# Predicted interface determinants of a minibinder against a BFN domain-containing protein

## Starting design and binding site

The target was a BFN domain-containing protein from Euryarchaeota, possibly one domain of the full protein. The structures and effects reported here are a structure prediction model's expectations, not measurements, and real binding may differ.

Target sequence: MTAQSCRVQGVFMSVSEMGAAPTVVLDAGSDSTIPIYVGLWEAISISNALNSEMLPRPITHDLIVEVFRNFDIALDALHIDSLEEGVFYAKLLLRQGSRTEIMDCRPSDGIAIALRYRAPIMIEDAVVETAAVKKDDLPRMVDLKEYL

The starting binder was a helical minibinder of 67 residues.

Starting binder sequence: QTFEEKFEALLEDEEAREIVEELREALKNGDNERADEKLDEFIEYLLSNGFSKVEVLLVLELVFKFQ

This is the structural model for those sequences.
Amino acid sequence: MTAQSCRVQGVFMSVSEMGAAPTVVLDAGSDSTIPIYVGLWEAISISNALNSEMLPRPITHDLIVEVFRNFDIALDALHIDSLEEGVFYAKLLLRQGSRTEIMDCRPSDGIAIALRYRAPIMIEDAVVETAAVKKDDLPRMVDLKEYL
Amino acid sequence: QTFEEKFEALLEDEEAREIVEELREALKNGDNERADEKLDEFIEYLLSNGFSKVEVLLVLELVFKFQ
Repeated sequence: MTAQSCRVQGVFMSVSEMGAAPTVVLDAGSDSTIPIYVGLWEAISISNALNSEMLPRPITHDLIVEVFRNFDIALDALHIDSLEEGVFYAKLLLRQGSRTEIMDCRPSDGIAIALRYRAPIMIEDAVVETAAVKKDDLPRMVDLKEYL
Repeated sequence: QTFEEKFEALLEDEEAREIVEELREALKNGDNERADEKLDEFIEYLLSNGFSKVEVLLVLELVFKFQ
């Protein structure tokens, strides 16, 4: 099993015949595009981190990162490691000195934290193979940054 | 006026309903240009009726529940 690095292309409200849902779009190697549906508030948090936008007060992900940093916890990577029955699973690879820990998280929370750390986002090749779509197959998208 | 009060009023708003129905039809027919026009029209309608930018996103999610 191998993983590859990916990046957050953007955060959107997807609008289609099927409905509207907040969506994080990842770009991986070989021009692979992976849409991940997330909650609205997590999408706002990710958009904020991606676009370096300052809010009047810290949000939950800012507090989490502040706590980690105050205890000298580094984030080595976020690893989106499985997709089962339409649900993506992820792990934060944390380090405190020589101690390492692997913490389960939702991809939405992991992405929000990884962007604030500027840490690598890794995705398992098998997940890319299952989840990638062609860009032409993506639904109509409204970029959340235009609304934040 | 709370979001809930504004949203309840929106559900009874005939003009809002017409925009949403035209957007749904454009999406069903694959008429991308008209879908863009109607989505923009709906968003502008919401802003002009006192919904904040974040509230617009919430309305889109609620009105167009993912199926």

In the modelled complex, the binder met the target through helices 2, 3 and 4 and through its C-terminal tail. On helix 2, L27 lay against target S16. On helix 3, D36 formed a salt bridge with target R140, N32 hydrogen-bonded to the same arginine, L39 rested on V142 and I43 on Y147. On helix 4, L57 sat among target M13, L144 and Y147, while K53 also touched Y147. In the tail, F66 lay over target M18, G19, A20, A21 and Y37, and F64 and Q67 made backbone hydrogen bonds to A20 and M18. This design served as the first reference; each mutant was compared with the reference of its moment.

## Helix 2 and the aromatic tail

The L27K form of the binder was predicted to grip the target far less tightly, and the reference was kept. L27 had rested on target S16, near the start of the target loop that runs to G19. The model could not settle K27 into a definite position there. A likely reason is that lysine replaced a compact apolar side chain with a long, charged one.

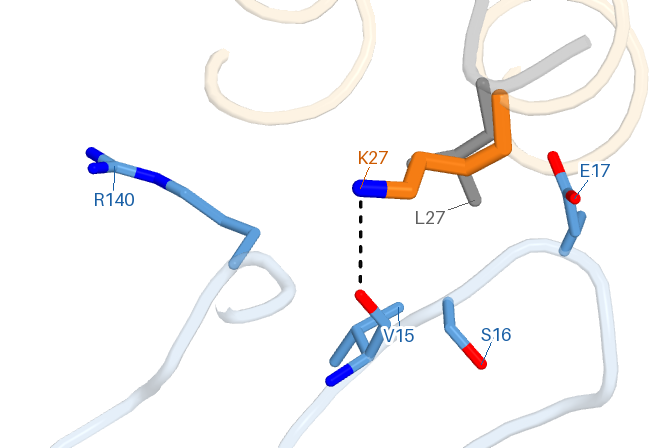
Close-up of L27K with target residues V15, S16, E17 and R140; the old side chain is gray, the new one orange and the target blue. Here and below, any dashes link polar atoms that lie close in one sampled model; a bond that most other predictions lack is treated as absent in the text.

The binder bearing F66Y was predicted to stick to the target about as well as the reference, which stayed unchanged. In the tail, F66 had covered target M18, G19, A20, A21 and Y37. Y66 kept its contact with M18 and A21 only, and E61 on helix 4 lost its contact with P22. The retained aromatic ring may have compensated for the smaller contact area.

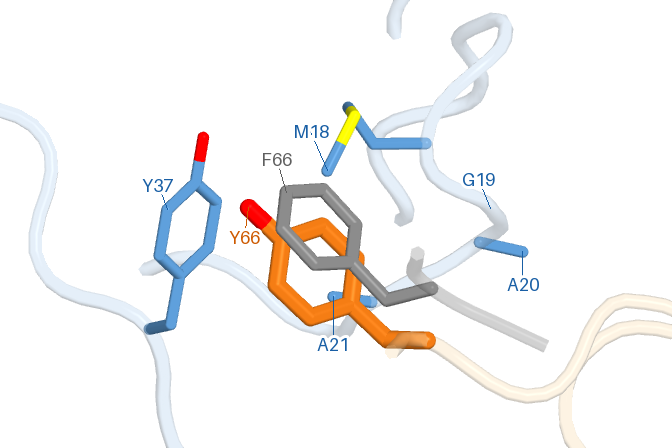
Close-up of F66Y with target residues M18, G19, A20, A21 and Y37.

## Helices 3 and 4 across the central surface

In comparison to the reference, the binder carrying K53E + L60E showed a large predicted loss of affinity for the target, and neither mutation was retained. Both positions are on helix 4. K53 had lain against target Y147, and L60 had made slight contact with M13 and A20; neither glutamate found a reliable placement. The new negative charges, one of them replacing an apolar leucine, probably suited this surface poorly. The mutant does not show which change did more harm.

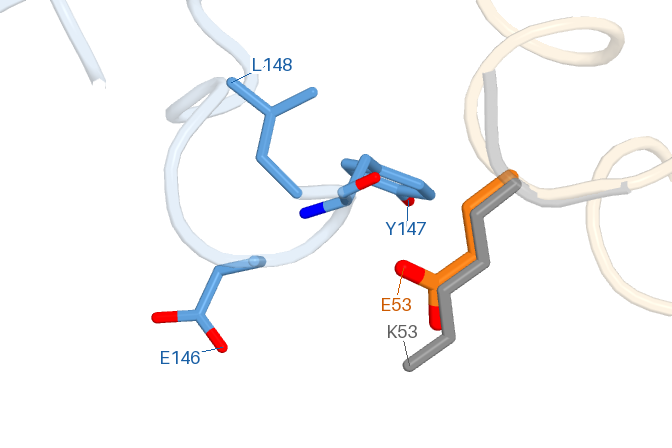
Close-up of K53E, laid onto the earlier design's pose, with target residues E146, Y147 and L148.

The L39K variant was expected to bind the target much worse, so the reference stood. L39, on helix 3, had packed against target V142, whereas K39 had no well-defined position. Placing a positive charge beside an apolar valine, with R140 also nearby, was probably unfavorable.

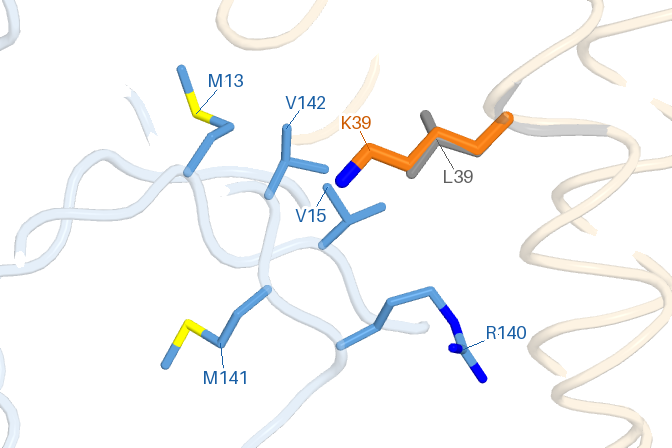
Close-up of L39K, laid onto the earlier design's pose, with target residues M13, V15, R140, M141 and V142.

The D36I form of the binder was predicted to grip the target less tightly, and D36 was kept. This helix 3 aspartate had paired with target R140 in a salt bridge. Isoleucine carries no charge to replace that pairing, and its own placement was uncertain. Loss of the charge pair is the simplest explanation.

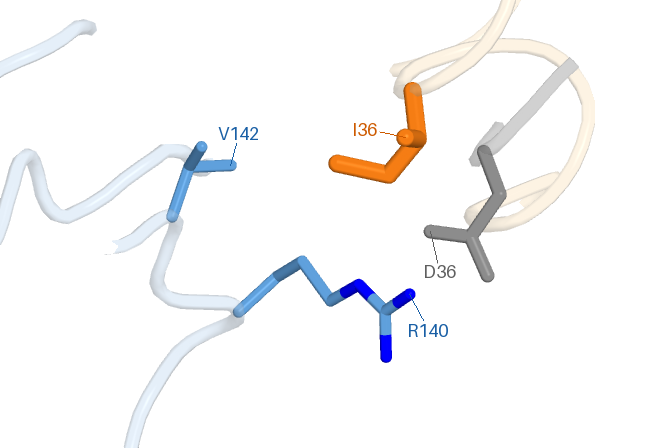
Close-up of D36I with target residues R140 and V142.

The binder bearing L57A was predicted to stick to the target worse than the reference, which again remained in place. L57, on helix 4, had filled the space between target M13, L144 and Y147. The much smaller A57 reached only M13. V54 gained a contact with target I44, but this apparently did not make up for the lost apolar bulk.

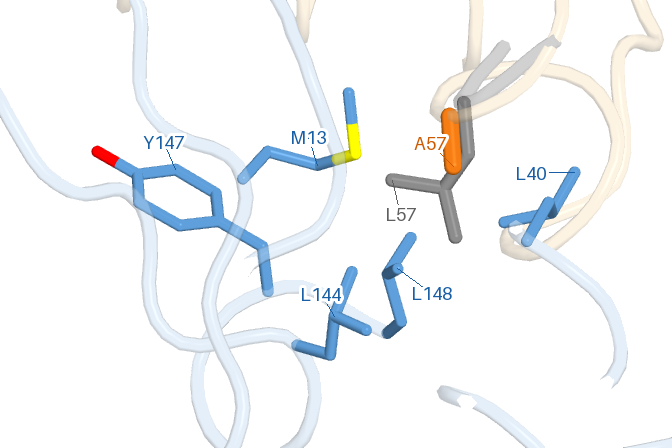
Close-up of L57A with target residues M13, L40, L144, Y147 and L148.

In comparison to the reference, the binder carrying L39I showed essentially no change in predicted affinity for the target, and L39 was retained. I39 moved its contact from target V142 to V15. Elsewhere, D36 lost its packing on R140, and F66 its contact with Y37. Isoleucine is as apolar as leucine and similar in size, which may be why this position tolerated it.

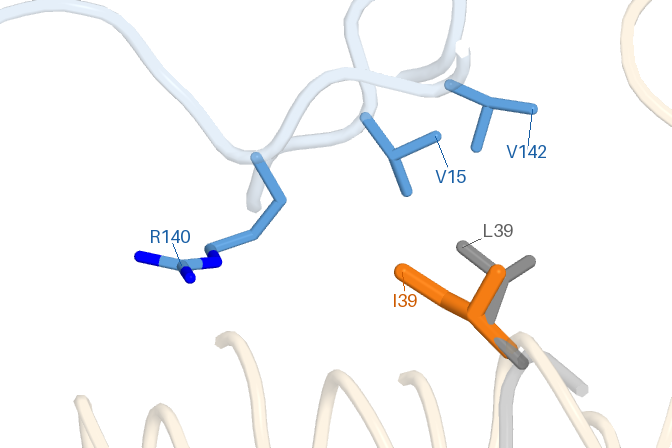
Close-up of L39I with target residues V15, R140 and V142.

The L27E + D36T variant was expected to bind the target much worse, and neither mutation was carried forward. On helix 2, E27 replaced the leucine that had touched target S16; on helix 3, T36 replaced the aspartate paired with R140. Neither new side chain was placed with confidence. Threonine has no charge with which to restore the salt bridge, and the earlier L27K result suggests that a charge at position 27 was also harmful. Their separate shares remain unknown.

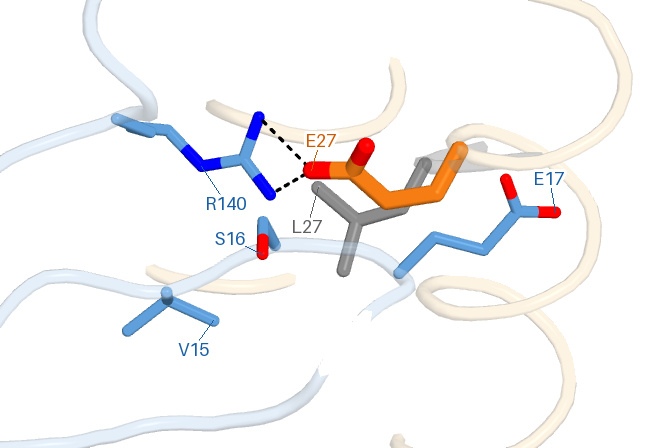
Close-up of L27E with target residues V15, S16, E17 and R140.

## Helix 3 combined with the tail

The L39A + F66I form of the binder was predicted to grip the target far less tightly, leaving the reference as it was. A39 was too small to replace the leucine that had packed on target V142, and I66 lacked the aromatic ring that had covered the target from M18 to A21 and Y37. Neither substitute settled into a clear position. Lost bulk and lost aromaticity could both have contributed, but the mutant does not separate them.

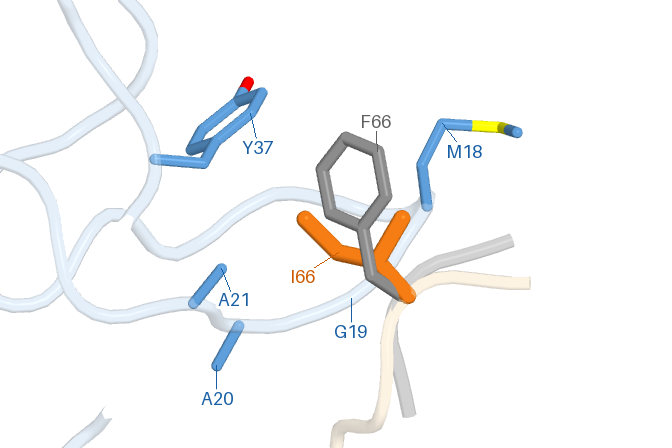
Close-up of F66I with target residues M18, G19, A20, A21 and Y37.

The binder bearing D36L + F66W was predicted to stick to the target far worse than the reference, and both original residues were kept. L36 could not form the salt bridge with target R140, in line with the weaker binding expected for D36I. W66 was aromatic but larger than phenylalanine, and it had no dependable position over the target's M18–A21 stretch. Its own effect cannot be isolated here.

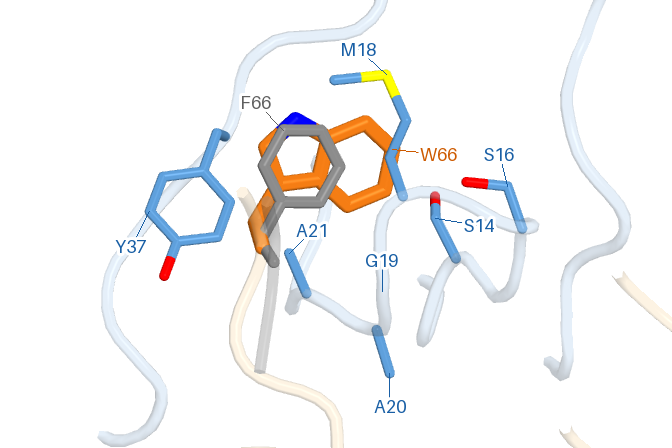
Close-up of F66W with target residues S14, S16, M18, G19, A20, A21 and Y37.

## The junction between helix 4 and the tail

In comparison to the reference, the binder carrying K65P showed a large predicted gain in affinity for the target and became the new reference. Position 65 precedes F66 in the tail. K65 had only grazed target M18, G19 and A20; P65 grazed M18 and G19, and E61 lost its contact with P22. The contacts therefore do not explain the gain. Proline restricts backbone motion, so a tail held more firmly in shape is one possible cause.

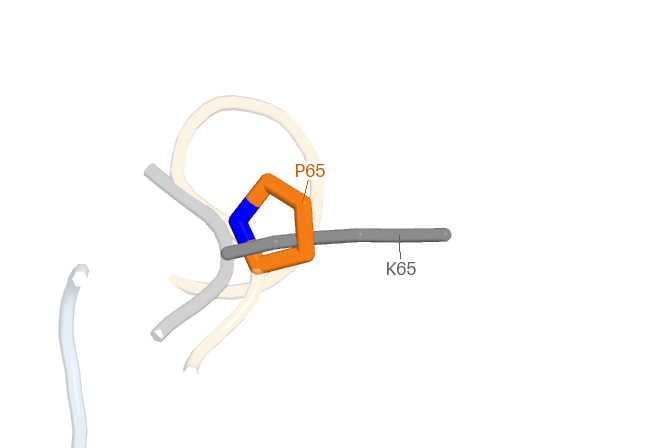
Close-up of K65P, with no target residue close enough to be drawn.

The E25Q + E61M variant was expected to bind the target better, and both mutations joined K65P in the reference. Residue 25, on helix 2, had no steady contact with the target before or after the change. On helix 4, E61 had made light contact with target A20, P22 and L40, whereas M61 packed firmly on M13, P22 and L40. L57 and L58 gave up their contacts with L40. Exchanging a charge for a long apolar side chain probably suited these neighbors, although the contribution of E25Q was not tested alone.

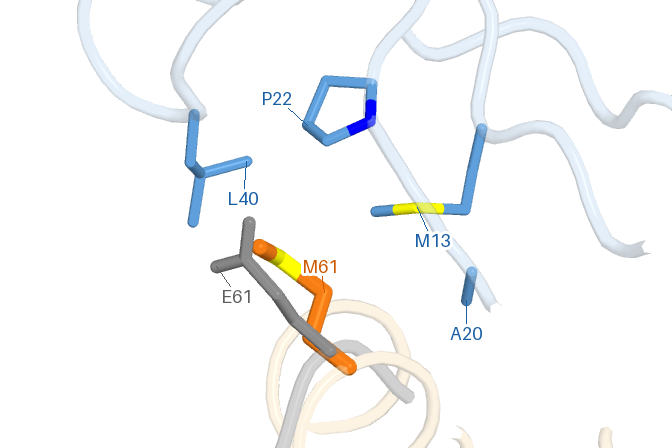
Close-up of E61M with target residues M13, A20, P22 and L40.

The P65M form of the binder was predicted to grip the target far less tightly, so P65 was kept. M65 lost even the light touch on target M18 and G19. Contacts gained elsewhere, from L39 to V142 and from L57 to L40, did not offset the change. As with K65, a more flexible residue in place of proline may have left the tail less well held.

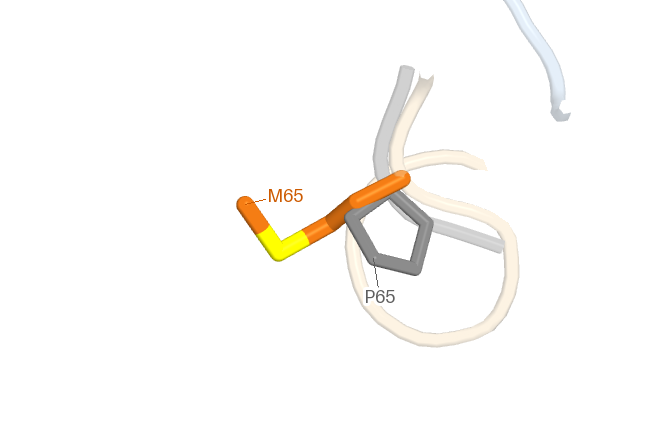
Close-up of P65M, with no target residue close enough to be drawn.

## Helix 4 and the terminal residue

The binder bearing V54F was predicted to stick to the target better than the reference, and F54 was adopted alongside the earlier changes. V54 had made only light contact with target Y147 and L148. The larger F54 packed on I44 and L148, and its added apolar surface probably accounted for the improvement.

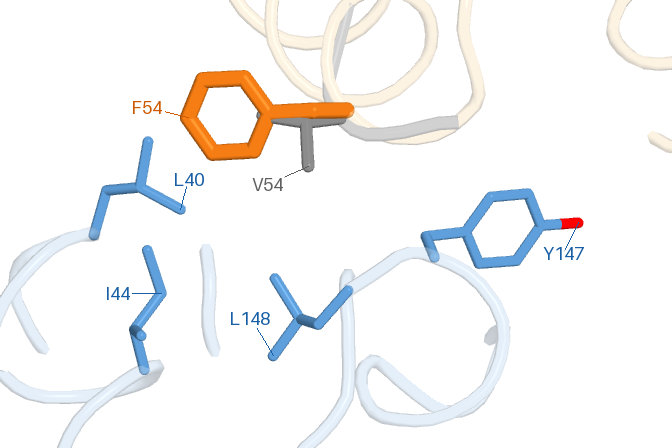
Close-up of V54F with target residues L40, I44, Y147 and L148.

In comparison to the reference, the binder carrying Q67I showed about the same predicted affinity for the target, and Q67 was retained. Both residues packed on target M18 and kept the backbone-to-backbone hydrogen bond with it. Because the backbone supplied that bond, changing the side chain probably mattered little.

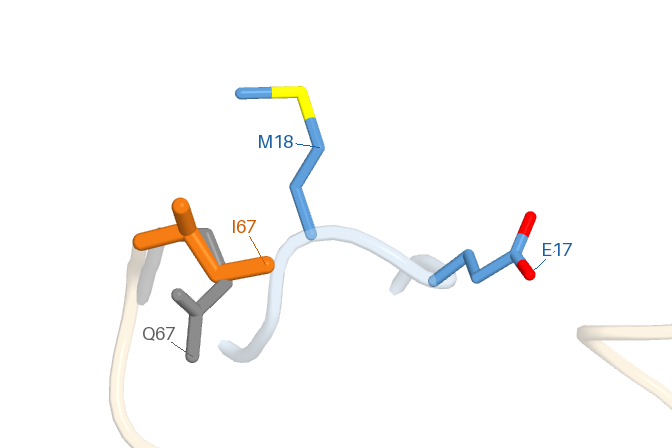
Close-up of Q67I with target residues E17 and M18.

The F54Y + V56L variant was expected to bind the target much worse, and neither mutation was kept. Y54 still packed on target I44 but exchanged L148 for P56, while L56 remained against Y147. Tyrosine's added hydroxyl may have been less welcome in these apolar surroundings. The pair alone does not show how the loss was divided.

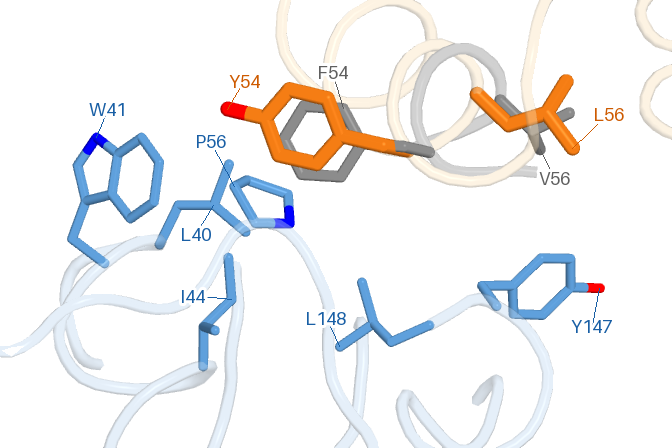
Close-up of F54Y + V56L with target residues L40, W41, I44, P56, Y147 and L148.

The V56L form of the binder was predicted to grip the target less tightly, and V56 stayed. L56 packed on target Y147 just as V56 had, so the listed contacts do not explain the loss. Since this single mutation was less damaging than the pair, F54Y probably added to the harm.

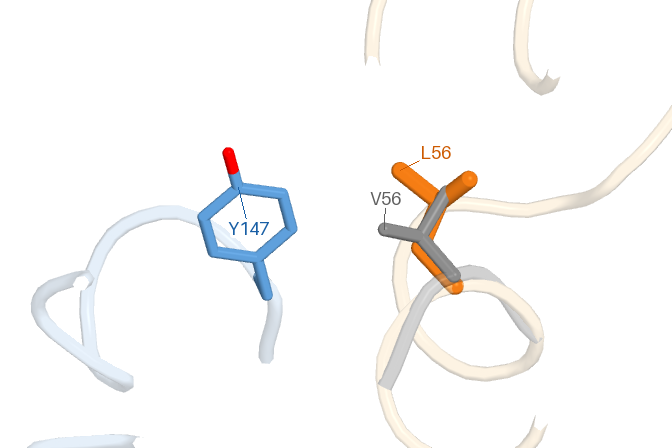
Close-up of V56L with target residue Y147.

The binder bearing V56Y was predicted to stick to the target far worse than the reference, which was left unchanged. Y56 still lay against target Y147, but F54 lost L148 and L57 lost Y147. New contacts from N32 to R140 and from L39 to V142 did not compensate. The bulkier side chain may have disturbed its neighbors on helix 4.

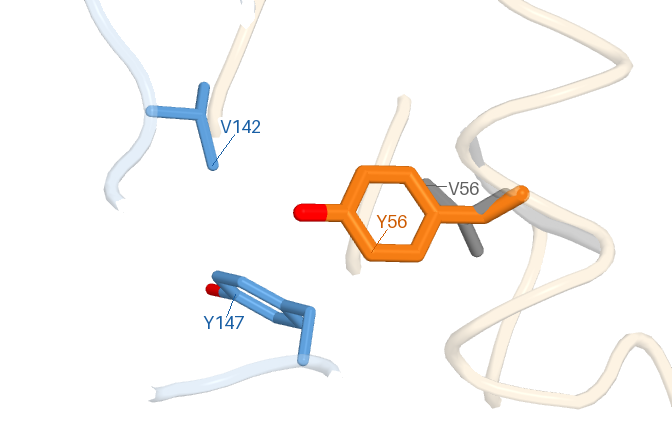
Close-up of V56Y with target residues V142 and Y147.

## Resulting design

The best design overall combined K65P, E25Q, E61M and V54F, and was predicted to bind far better than the starting binder.

Final binder sequence: QTFEEKFEALLEDEEAREIVEELRQALKNGDNERADEKLDEFIEYLLSNGFSKFEVLLVLMLVFPFQ

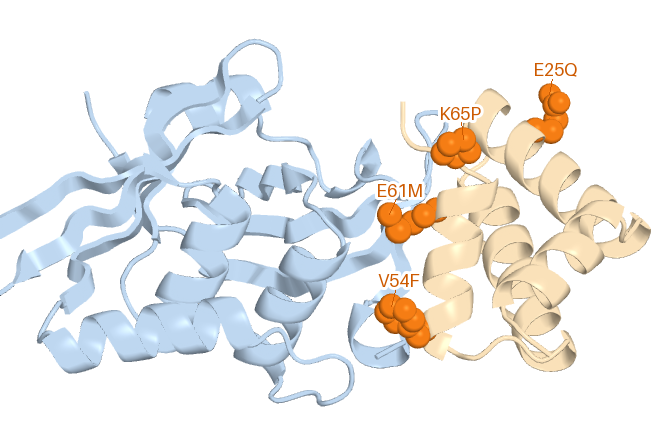
The whole final complex, with the target pale blue, the binder pale orange and the side chains that differ from the start shown as orange spheres.

## What this target wants from a binder

The predictions favor an apolar helix 4 against the target's M13, P22, L40, I44, L144, Y147 and L148. Leucine at 57 outperformed alanine, phenylalanine suited 54, and compact valine was best of the residues tried at 56. Methionine at 61 looked favorable, though it was tested only together with E25Q. Acidic residues at 53 and 60 are best avoided as a pair; their separate effects are unknown.

On helix 3, the predictions favor aspartate at 36 to pair with target R140, since every uncharged replacement accompanied a loss. Position 39 appears to need a medium-sized apolar side chain: leucine and isoleucine performed alike, while lysine was harmful. Alanine also looked poor, but was tested only beside F66I. On helix 2, leucine at 27 is preferred, and charge there should be avoided.

In the tail, proline at 65 was strongly favored over both lysine and methionine, despite making little direct contact. Phenylalanine or tyrosine at 66 suited the target's M18–A21 stretch; isoleucine and tryptophan appeared only in poor combinations, so doubt remains about each. At 67, the backbone hydrogen bond to target M18 seemed to matter more than the choice between glutamine and isoleucine.